# Side-chain swaps in a nanobody against a DUF1349 domain-containing protein

The target is a DUF1349 domain-containing protein: MDWYNEPAEWSETDDRLTVAVEGDTDFWRHTLHDFVADDAHFYHRDVSGDFTATVKLTGDYAAQYDQAGLMVREDETTWVKCGVELLDGVQQAGAVITRDASDWSVLPLAEDPDSVWIQVERIGSAVEVSYSLDGEAFMLLRQGYLSDAETLRVGPMAAAPQGEGFEVVFENFSVT

The starting binder, a nanobody numbered sequentially like the target, is: EVQLVESGGGLVQAGGSLRLSCVASGITVSLPWPAWYRQPPGNERDWVATILGKKTSYADSVKGRFTVSRDNAKNTLYLQMNSLEPEDTATYYCWDFTRNIWGQGTLVTVSS

A model of the two together, with the target as the first chain:
């Protein structure tokens, strides 16, 4: 596992990754304006073929757009980020599929959950994003085309586009 | 409910300066991803500038002349426009893309 844009403070034990997410960090391309950011944190490894990636998120989301989840990435122009994102004080299950330009979906989560499970599945050229509030029942959020590349980078992602940063814990990150 | 109100528009000679303000009300967090757009007479709305955190981005036509900034304590977004040209004539809008909310606009007219 390697970092793209390594955070200054992080730690990892067997099944737990703790990240101090740095402020002024994002992954976004163009949509609605010519804004590009590629300086958020991504902890990744190479995965070939079809896969399912899953992680449990526990984030201290505080500012607008504070976010954490999973990323699947070919290169700077082709990726998906998915996870939890804070909008107006409400945690959202969210996904951004980027193919030159970013395409954003969000769904408000009820009752301000302590933890959320995020799952992203690669099926050929498509990705499918699901979330769970209990780690057992997964709800489909988004399906879309991503890339037909044989090998993609996969792993935990976090960003704090507008705030000064926050802490997130990723537990039981797995790829099958 | 969230409302956005622009002000500071008016008539100015080419080479002049104006500062636009956009005041947001009904927000319980700091200004969401604020952006400025403009609509020249008889044309579509064009993106002008965005500020997210400390990052700014500008349309090529205004780079070096316009500066976007914000004051979180006042829930206010600013657009400092310098070296104005007649092609900058437009109604200027602030926009909250998260809520898809536009202000009413403020007219800027740049005379030659």
């Amino acid at each position: 596992m390697d970092w793209y844009n390594e955070p200054a403070e992080w730690s990892e034990t067997d099944d737990r990754l703790t990240v101090a997410v740095e402020g002024d960090t994002d992954f976004w391309r163009h949509t609605l304006h010519d804004f590009v950011a590629d300086d958020a944190h991504f902890y990744h490894r190479d995965v070939s073929g079809d896969f399912t990636a899953t992680v449990k998120l526990t984030g201290d989301y505080a500012a607008q757009y504070d976010q954490a989840g999973l990323m699947v990435r070919e290169d700077e122009t082709t990726w998906v980020k998915c996870g939890v994102e804070l909008l107006d004080g409400v945690q959202q299950a969210g996904a951004v599929i980027t193919r030159d330009a970013s395409d954003w979906s969000v769904l408000p989560l009820a009752e301000d959950p302590d933890s959320v499970w995020i799952q992203v599945e690669r099926i050929g050229s498509a990705v499918e994003v699901s979330y769970s509030l209990d780690g057992e029942a997964f709800m489909l959020l988004r399906q879309g085309y991503l890339s037909d590349a044989e090998t993609l980078r996969v792993g935990p992602m976090a960003a704090a586009p507008q705030g000064e940063g926050f802490e997130v814990v990723f537990e039981n990150f797995s790829v099958t | 409910e969230v409302q956005l109100v622009e002000s500071g528009g008016g008539l100015v000679q080419a080479g002049g300066s104006l500062r636009l303000s956009c005041v947001a009300s009904g927000i319980t967090v700091s200004l969401p991803w604020p952006a400025w757009y403009r609509q020249p007479p008889g044309n579509e709305r064009d993106w002008v500038a965005t500020i997210l955190g400390k990052k700014t981005s500008y349309a090529d036509s205004v780079k070096g002349r316009f500066t976007v900034s914000r004051d979180n304590a006042k829930n206010t977004l600013y657009l400092q426009m310098n070296s104005l040209e007649p092609e900058d004539t437009a109604t200027y809008y602030c926009w909250d893309f998260t809520r898809n909310i536009w202000g009413q606009g403020t007219l800027v007219t740049v005379s030659s």

Every structure and binding outcome here is a computational prediction, and none comes from an experiment.

1. What happens when the binder takes Leu31Met in CDR1 and Thr98Tyr in CDR3? The backbone of Leu31 hydrogen-bonds to target Gln162, and Thr98 hydrogen-bonds to target Tyr65. Predicted binding is far weaker, and the variant has no reliable placement on the target. Disturbing those bonds could be responsible, but the effects of the swaps cannot be separated. The starting sequence remains the working design.

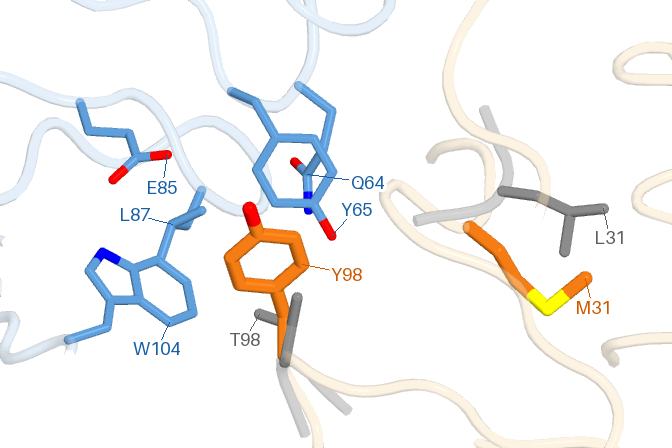
Thr98Tyr and Leu31Met are shown with target Gln64, Tyr65, Leu87 and Trp104, with old side chains gray, new ones orange and target residues blue. Each close-up shows one of several predicted models, with close polar atoms joined by dashes; the text goes by what most predictions agree on, which may be fewer bonds.

2. How does the binder fare with Leu31Tyr, Leu52Gly and Phe97Trp? Leu31 has its backbone bond to target Gln162, Leu52 in CDR2 rests against target Phe35, Tyr65, Pro161 and Gln162, and Phe97 in CDR3 meets target Leu32 and Trp104. This design comes out far behind in the prediction, with its position uncertain. Glycine removes a packing side chain while the larger rings may crowd their neighbors, and either could contribute.

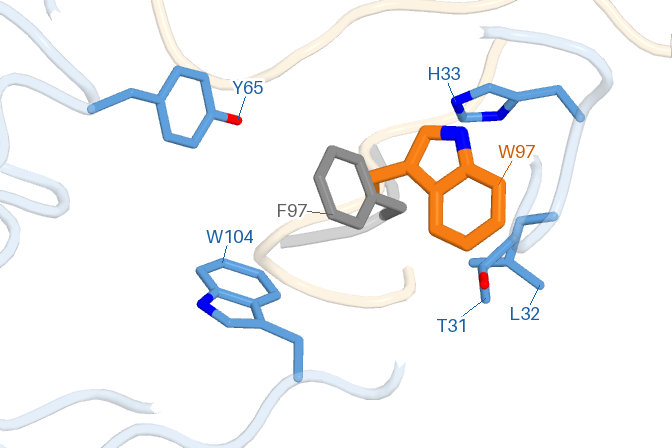
Phe97Trp is shown with target Leu32, His33, Tyr65 and Trp104.

3. What if Leu52Gln is paired with Thr98Tyr? These replace the leucine lying against target Phe35, Tyr65, Pro161 and Gln162, and the threonine bonded to target Tyr65. Predicted affinity decreases sharply. No dependable structure emerges, so there are no new contacts to explain the loss, and neither swap is kept.

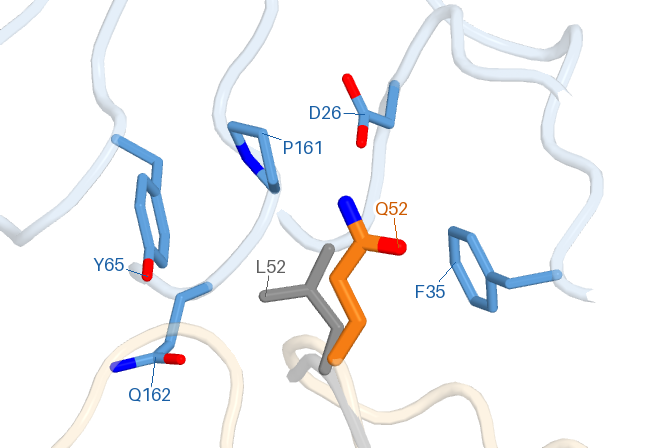
Leu52Gln appears beside target Phe35, Tyr65, Pro161 and Gln162.

4. Where do Leu31Met, Pro32Leu and Leu52Gln take the design? Binder Leu31 bonds through its backbone to target Gln162, Pro32 leans on target Gln64, and Leu52 touches target Phe35, Tyr65, Pro161 and Gln162. Predicted binding is much stronger, and all three swaps enter the working design. Met31 now contacts target Gln64 and makes a backbone hydrogen bond to it, while the backbone of binder Leu32 bonds to target Gln162. Gln52 sits against target Pro161 and also bonds to target Gln162. Removing proline frees a backbone NH and may let CDR1 settle differently, though no design isolates that swap.

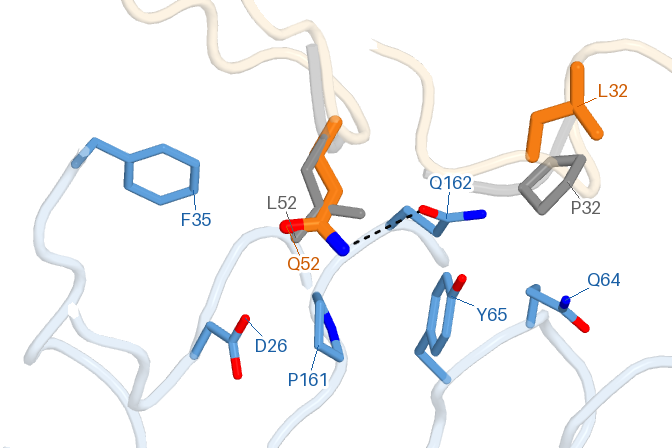
Leu52Gln and Pro32Leu are drawn with target Gln64, Tyr65, Pro161 and Gln162.

5. What does Trp33Tyr do on its own? This CDR1 tryptophan nestles among target Trp28, His33, Phe35 and Tyr65, with a backbone hydrogen bond to that histidine. The swap is computed to be strongly unfavorable. Tyr33 hydrogen-bonds to target His33 and still touches target Tyr65, but it loses target Trp28 and Phe35. A single ring probably cannot fill this aromatic pocket as the broader indole does.

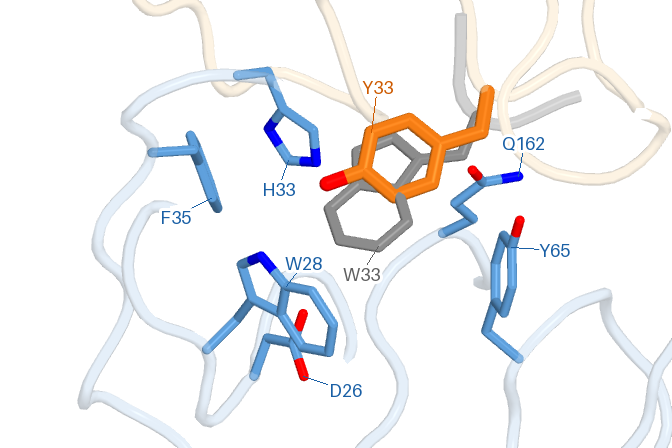
Trp33Tyr is shown with target Trp28, His33, Phe35 and Tyr65.

6. How about Trp33Phe together with Thr50Glu and Lys54Arg in CDR2? Trp33 occupies the aromatic pocket, Thr50 bonds to target His33 and touches target Phe35, and Lys54 lies against target Asp24, bonding through its backbone. Predicted affinity decreases greatly, and the binding geometry is unresolved. A smaller ring in the pocket and a charge beside it are plausible causes, but the blame cannot be divided among the swaps.

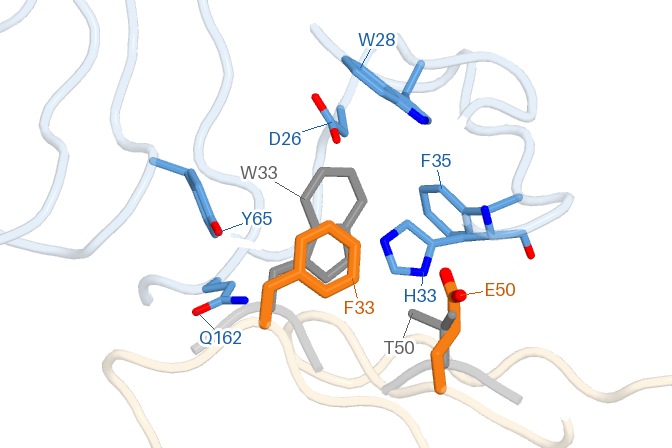
Trp33Phe and Thr50Glu appear with target Trp28, His33, Phe35 and Tyr65.

7. What follows from Lys54Asn and Phe97Glu? Lys54 contacts target Asp24, while Phe97 in the working design is surrounded by target Trp28, Leu32, His33 and Trp104. The pair comes out far behind in the prediction, without a trustworthy bound structure. Placing a carboxylate among largely nonpolar side chains is likely to be costly, although the asparagine may also matter.

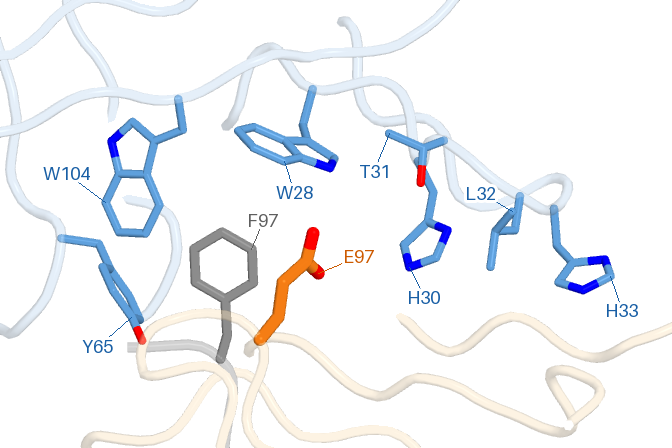
Phe97Glu is drawn with target Trp28, Leu32, His33 and Trp104.

8. What is the effect of Thr98Lys alone? The threonine it replaces hydrogen-bonds to target Tyr65. Predicted binding is far weaker, and the binder cannot be placed with confidence. Although the acidic target Asp88 is nearby, lysine may give up the hydrogen bond while bringing its charge too close to target Leu87 and Trp104.

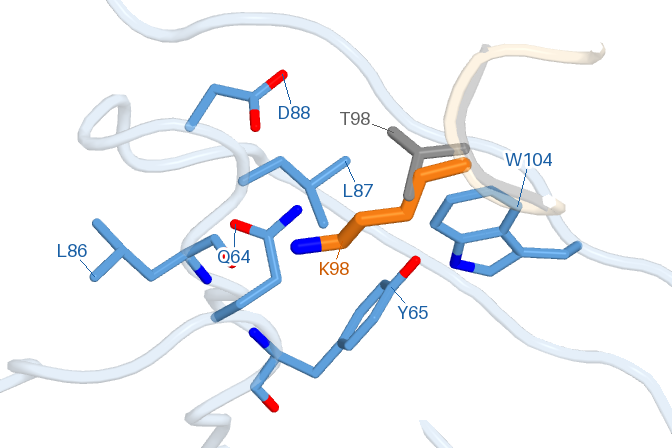
Thr98Lys is shown with target Tyr65, Leu87, Asp88 and Trp104.

9. How does CDR3 respond to Thr98Tyr with Arg99His? Thr98 bonds to target Tyr65, and Arg99 forms a salt bridge with target Asp88. Predicted affinity increases, and both swaps join the working design. Tyr98 spreads across target Tyr65, Leu87, Asp88 and Trp104, His99 hydrogen-bonds to target Asp88, and binder Gln52 gains a bond to target Asp26. The wider packing may outweigh the lost salt bridge. Thr98Tyr also appears in the unfavorable designs 1 and 3, so its value may depend on the surrounding sequence.

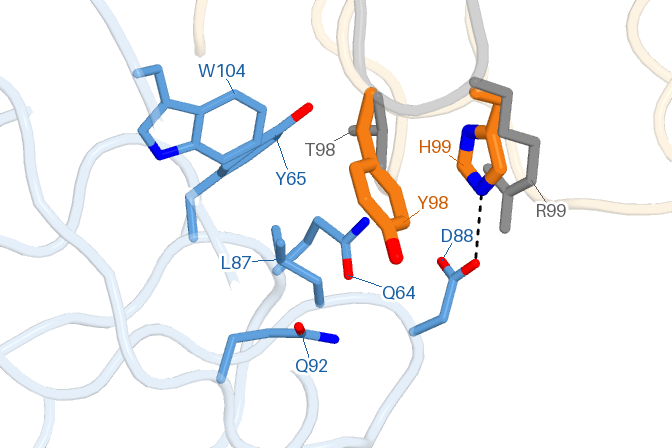
Thr98Tyr and Arg99His appear with target Tyr65, Leu87, Asp88 and Trp104.

10. What comes of combining Leu32Tyr, Trp33Tyr and Lys55Asp? Binder Leu32 makes a backbone bond to target Gln162, and Trp33 fills the aromatic pocket. Lys55 in CDR2 bonds to the backbone of target Asp24 and forms a salt bridge with target Asp39. The combination is computed to be highly unfavorable and yields no clear binding mode. Trp33Tyr is already costly alone, and the new aspartate probably faces repulsion from the target's acidic residues.

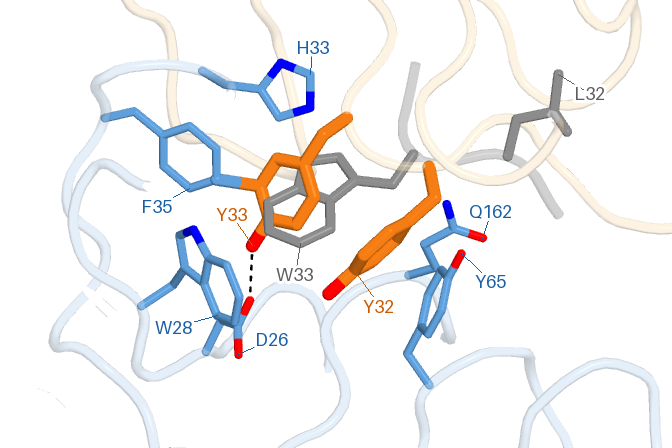
Trp33Tyr and Leu32Tyr are drawn with target Trp28, His33, Phe35 and Gln162.

11. Which way do Trp33Leu, Thr50His and Trp95Asn move the prediction? All three original residues touch target His33: Trp33 from the pocket, Thr50 through a hydrogen bond, and Trp95 from CDR3, where it also covers target Leu32. Predicted binding is much weaker, with no settled arrangement for the complex. Shrinking both tryptophans probably strips away much of the packing around that target histidine.

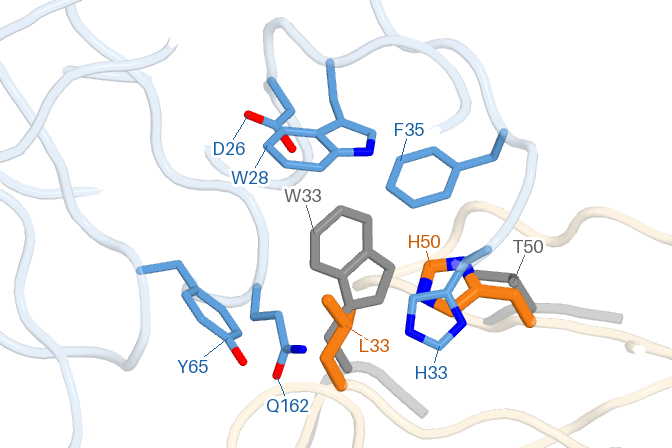
Trp33Leu and Thr50His are shown with target Trp28, His33, Phe35 and Tyr65.

12. What if the binder carries Trp33Gln and Lys54Asn? Trp33 spans target Trp28, His33, Phe35 and Tyr65, and Lys54 makes its backbone bond to target Asp24. Predicted affinity decreases steeply. Gln33 reaches only target Tyr65, whereas Asn54 keeps the backbone bond and adds further hydrogen bonding to target Asp24. The emptied pocket is therefore the likelier cause.

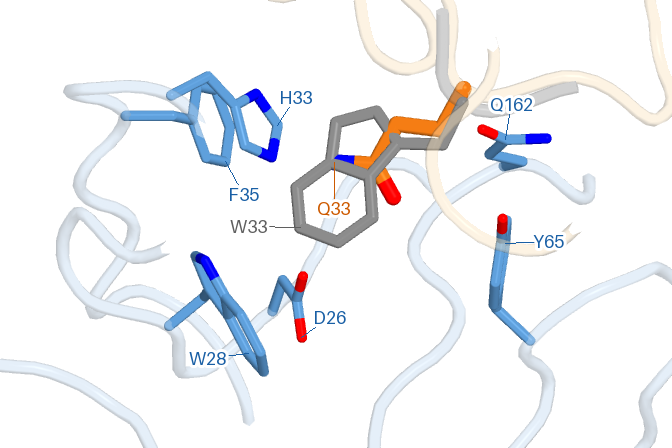
Trp33Gln appears with target Trp28, His33, Phe35 and Tyr65.

13. What difference does the added hydroxyl of Phe97Tyr make? Binder Phe97 now touches target Trp28, Leu32, His33, Tyr65 and Trp104. The design comes out far behind in the prediction, and its contacts cannot be reliably assigned. The site may be too snug for an extra atom, or may bury the hydroxyl without a hydrogen-bond partner. Every design that replaces this phenylalanine fares poorly, suggesting that both size and nonpolar character matter.

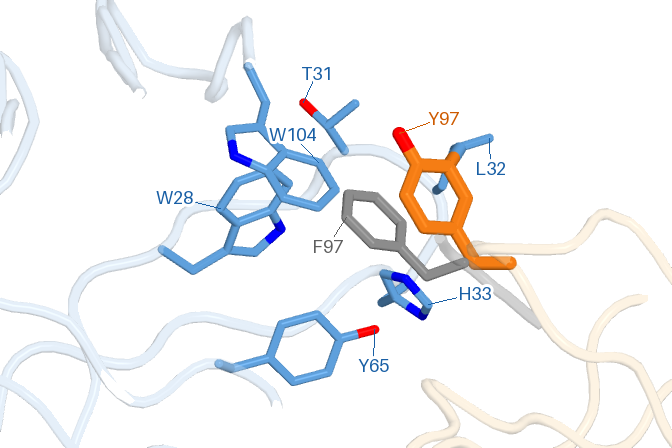
Phe97Tyr is drawn with target Trp28, Leu32, His33, Tyr65 and Trp104.

14. How does Ser57Tyr in CDR2 play out? The small serine lies against target Phe35. Predicted binding is stronger, and the working design takes up the swap. Tyr57 contacts the same phenylalanine, and binder Thr50 regains its contact there too. Meanwhile Gln52 stops packing against target Gln162, and Tyr98 leaves target Tyr65. An aromatic ring probably covers target Phe35 more fully than serine can, enough to offset those losses.

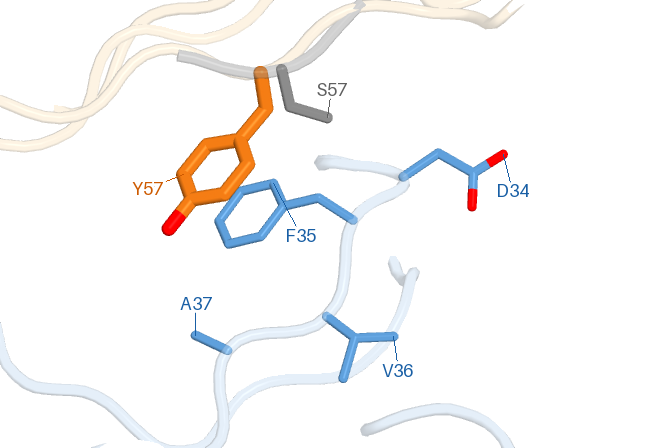
Ser57Tyr is shown with target Asp34, Phe35, Val36 and Ala37.

15. What results from Ala35Leu, Gly53Lys and Tyr98Lys? Binder Ala35 in CDR1 only grazes target His33, and Gly53 in CDR2 brushes target Asp24, Pro161 and Gln162. Tyr98 rests on target Leu87, Asp88 and Trp104. The set is computed to be very unfavorable, and the binder docks differently. Leu35 meets target Asp88, Lys53 forms a salt bridge with target Glu111, and Lys98 finds no lasting partner. Added bulk at the small positions, loss of the ring, or both may dislodge the earlier arrangement.

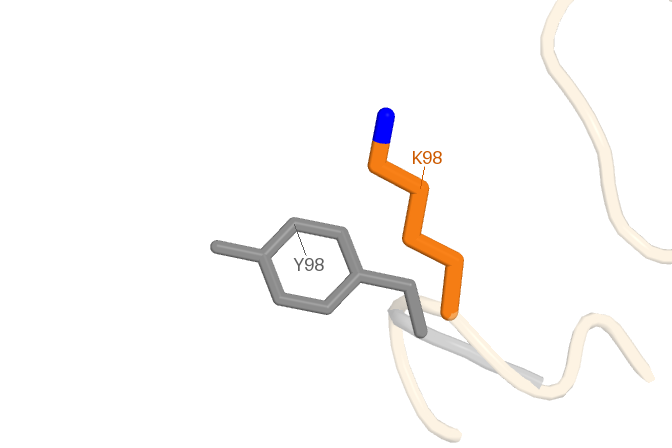
The binder's Tyr98Lys swap is shown with the two designs superimposed.

16. How do Trp33Ser, Pro34Ile and Tyr57Asn compare with the working design? Trp33 sits in the aromatic pocket, neighboring Pro34 makes only slight contact with target His33, and Tyr57 covers target Phe35. Predicted affinity decreases by a wide margin, leaving no well-defined complex. Losing both rings around target Phe35 is a likely reason, while the proline's part remains unclear.

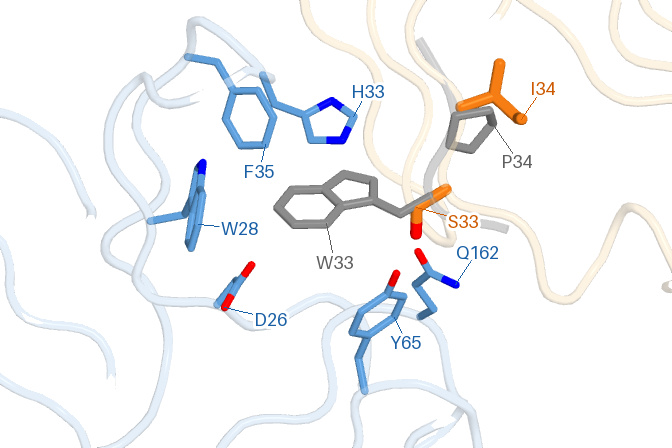
Trp33Ser and Pro34Ile appear with target Trp28, His33, Phe35 and Tyr65.

17. What happens with Trp95Gln alone? This binder tryptophan presses against target Leu32 and His33. Predicted binding is far weaker. Gln95 scarcely reaches either residue, and binder Thr50 loses its hydrogen bond to target His33. Binder Ala35 and Tyr37 pick up contacts with that histidine, but apparently cannot replace the broad surface of the indole.

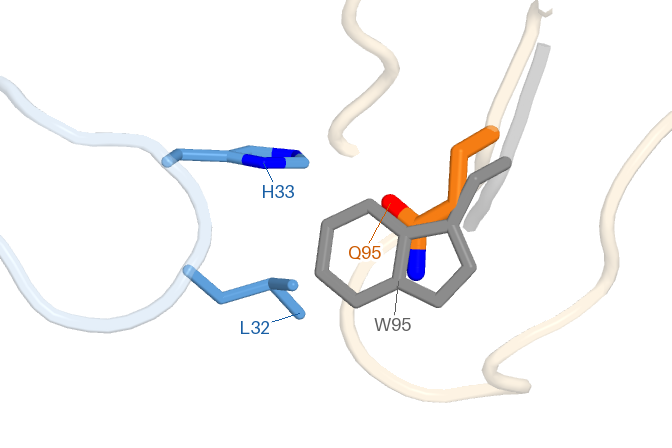
Trp95Gln is drawn with target Leu32 and His33.

18. What does a positive charge do in Gln52Arg? The glutamine hydrogen-bonds to target Asp26 and touches target Pro161. Predicted affinity is essentially unchanged, so the working design keeps Gln52. Arg52 forms a salt bridge with target Asp26, lies along target Tyr65 and Pro161, and bonds to target Gln162. These richer contacts do not explain the flat result, though the cost of desolvating and ordering arginine may cancel their benefit.

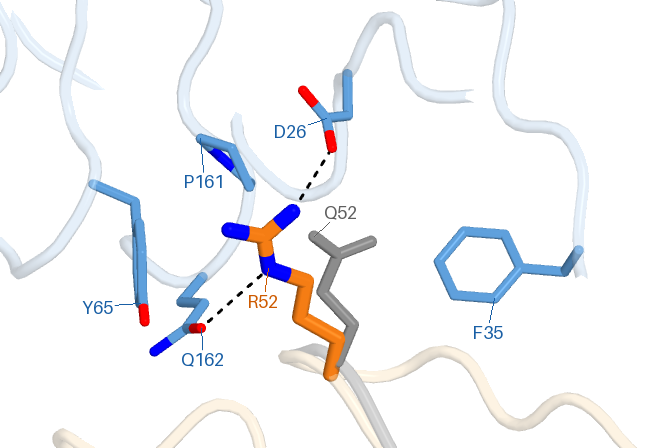
Gln52Arg is shown with target Asp26, Tyr65, Pro161 and Gln162.

Design 14 is the best overall and comes out far ahead of the start in the prediction, with a confidently modelled interface. It carries Leu31Met, Pro32Leu, Leu52Gln, Ser57Tyr, Thr98Tyr and Arg99His.

Its sequence is: EVQLVESGGGLVQAGGSLRLSCVASGITVSMLWPAWYRQPPGNERDWVATIQGKKTYYADSVKGRFTVSRDNAKNTLYLQMNSLEPEDTATYYCWDFYHNIWGQGTLVTVSS

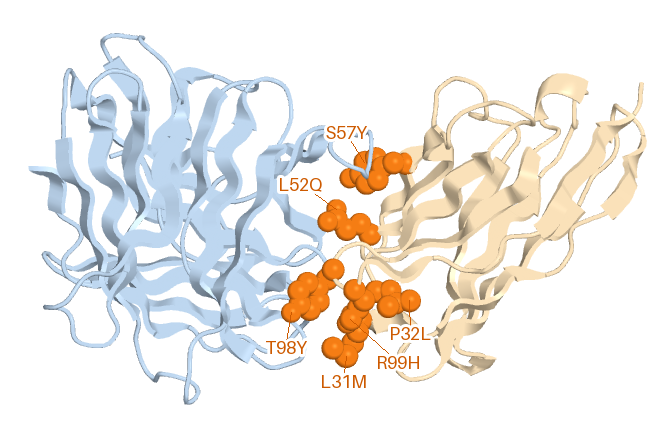
The whole final complex shows the target in pale blue and the binder in pale orange, with side chains that differ from the start as orange spheres.

Against this target, the predictions favor an aromatic core on the binder. Trp33 fills the pocket of target Trp28, His33, Phe35 and Tyr65, Trp95 covers target Leu32 and His33, and Phe97 extends the packing to target Trp104. A single swap at each of these positions sharply weakens predicted binding. Framework Trp47 and CDR2 Thr50 flank target His33 and Phe35, and tyrosine is preferred to serine at binder position 57.

Around that core, the predictions favor Met31, Leu32 and Gln52 as a group near target Gln64, Pro161 and Gln162, with arginine about as good at position 52. Tyr98 and His99 are favored as a pair beside target Leu87, Asp88 and Trp104. Binder Lys54 and Lys55 meet the acidic edge formed by target Asp24 and Asp39, although neither is tested alone.

The predictions argue against shrinking the core tryptophans, adding polarity at binder position 97, or placing lysine at 98. With less certainty, since the swaps come in groups, they also disfavor acids at 50 and 55 and bulk at 35 and 53.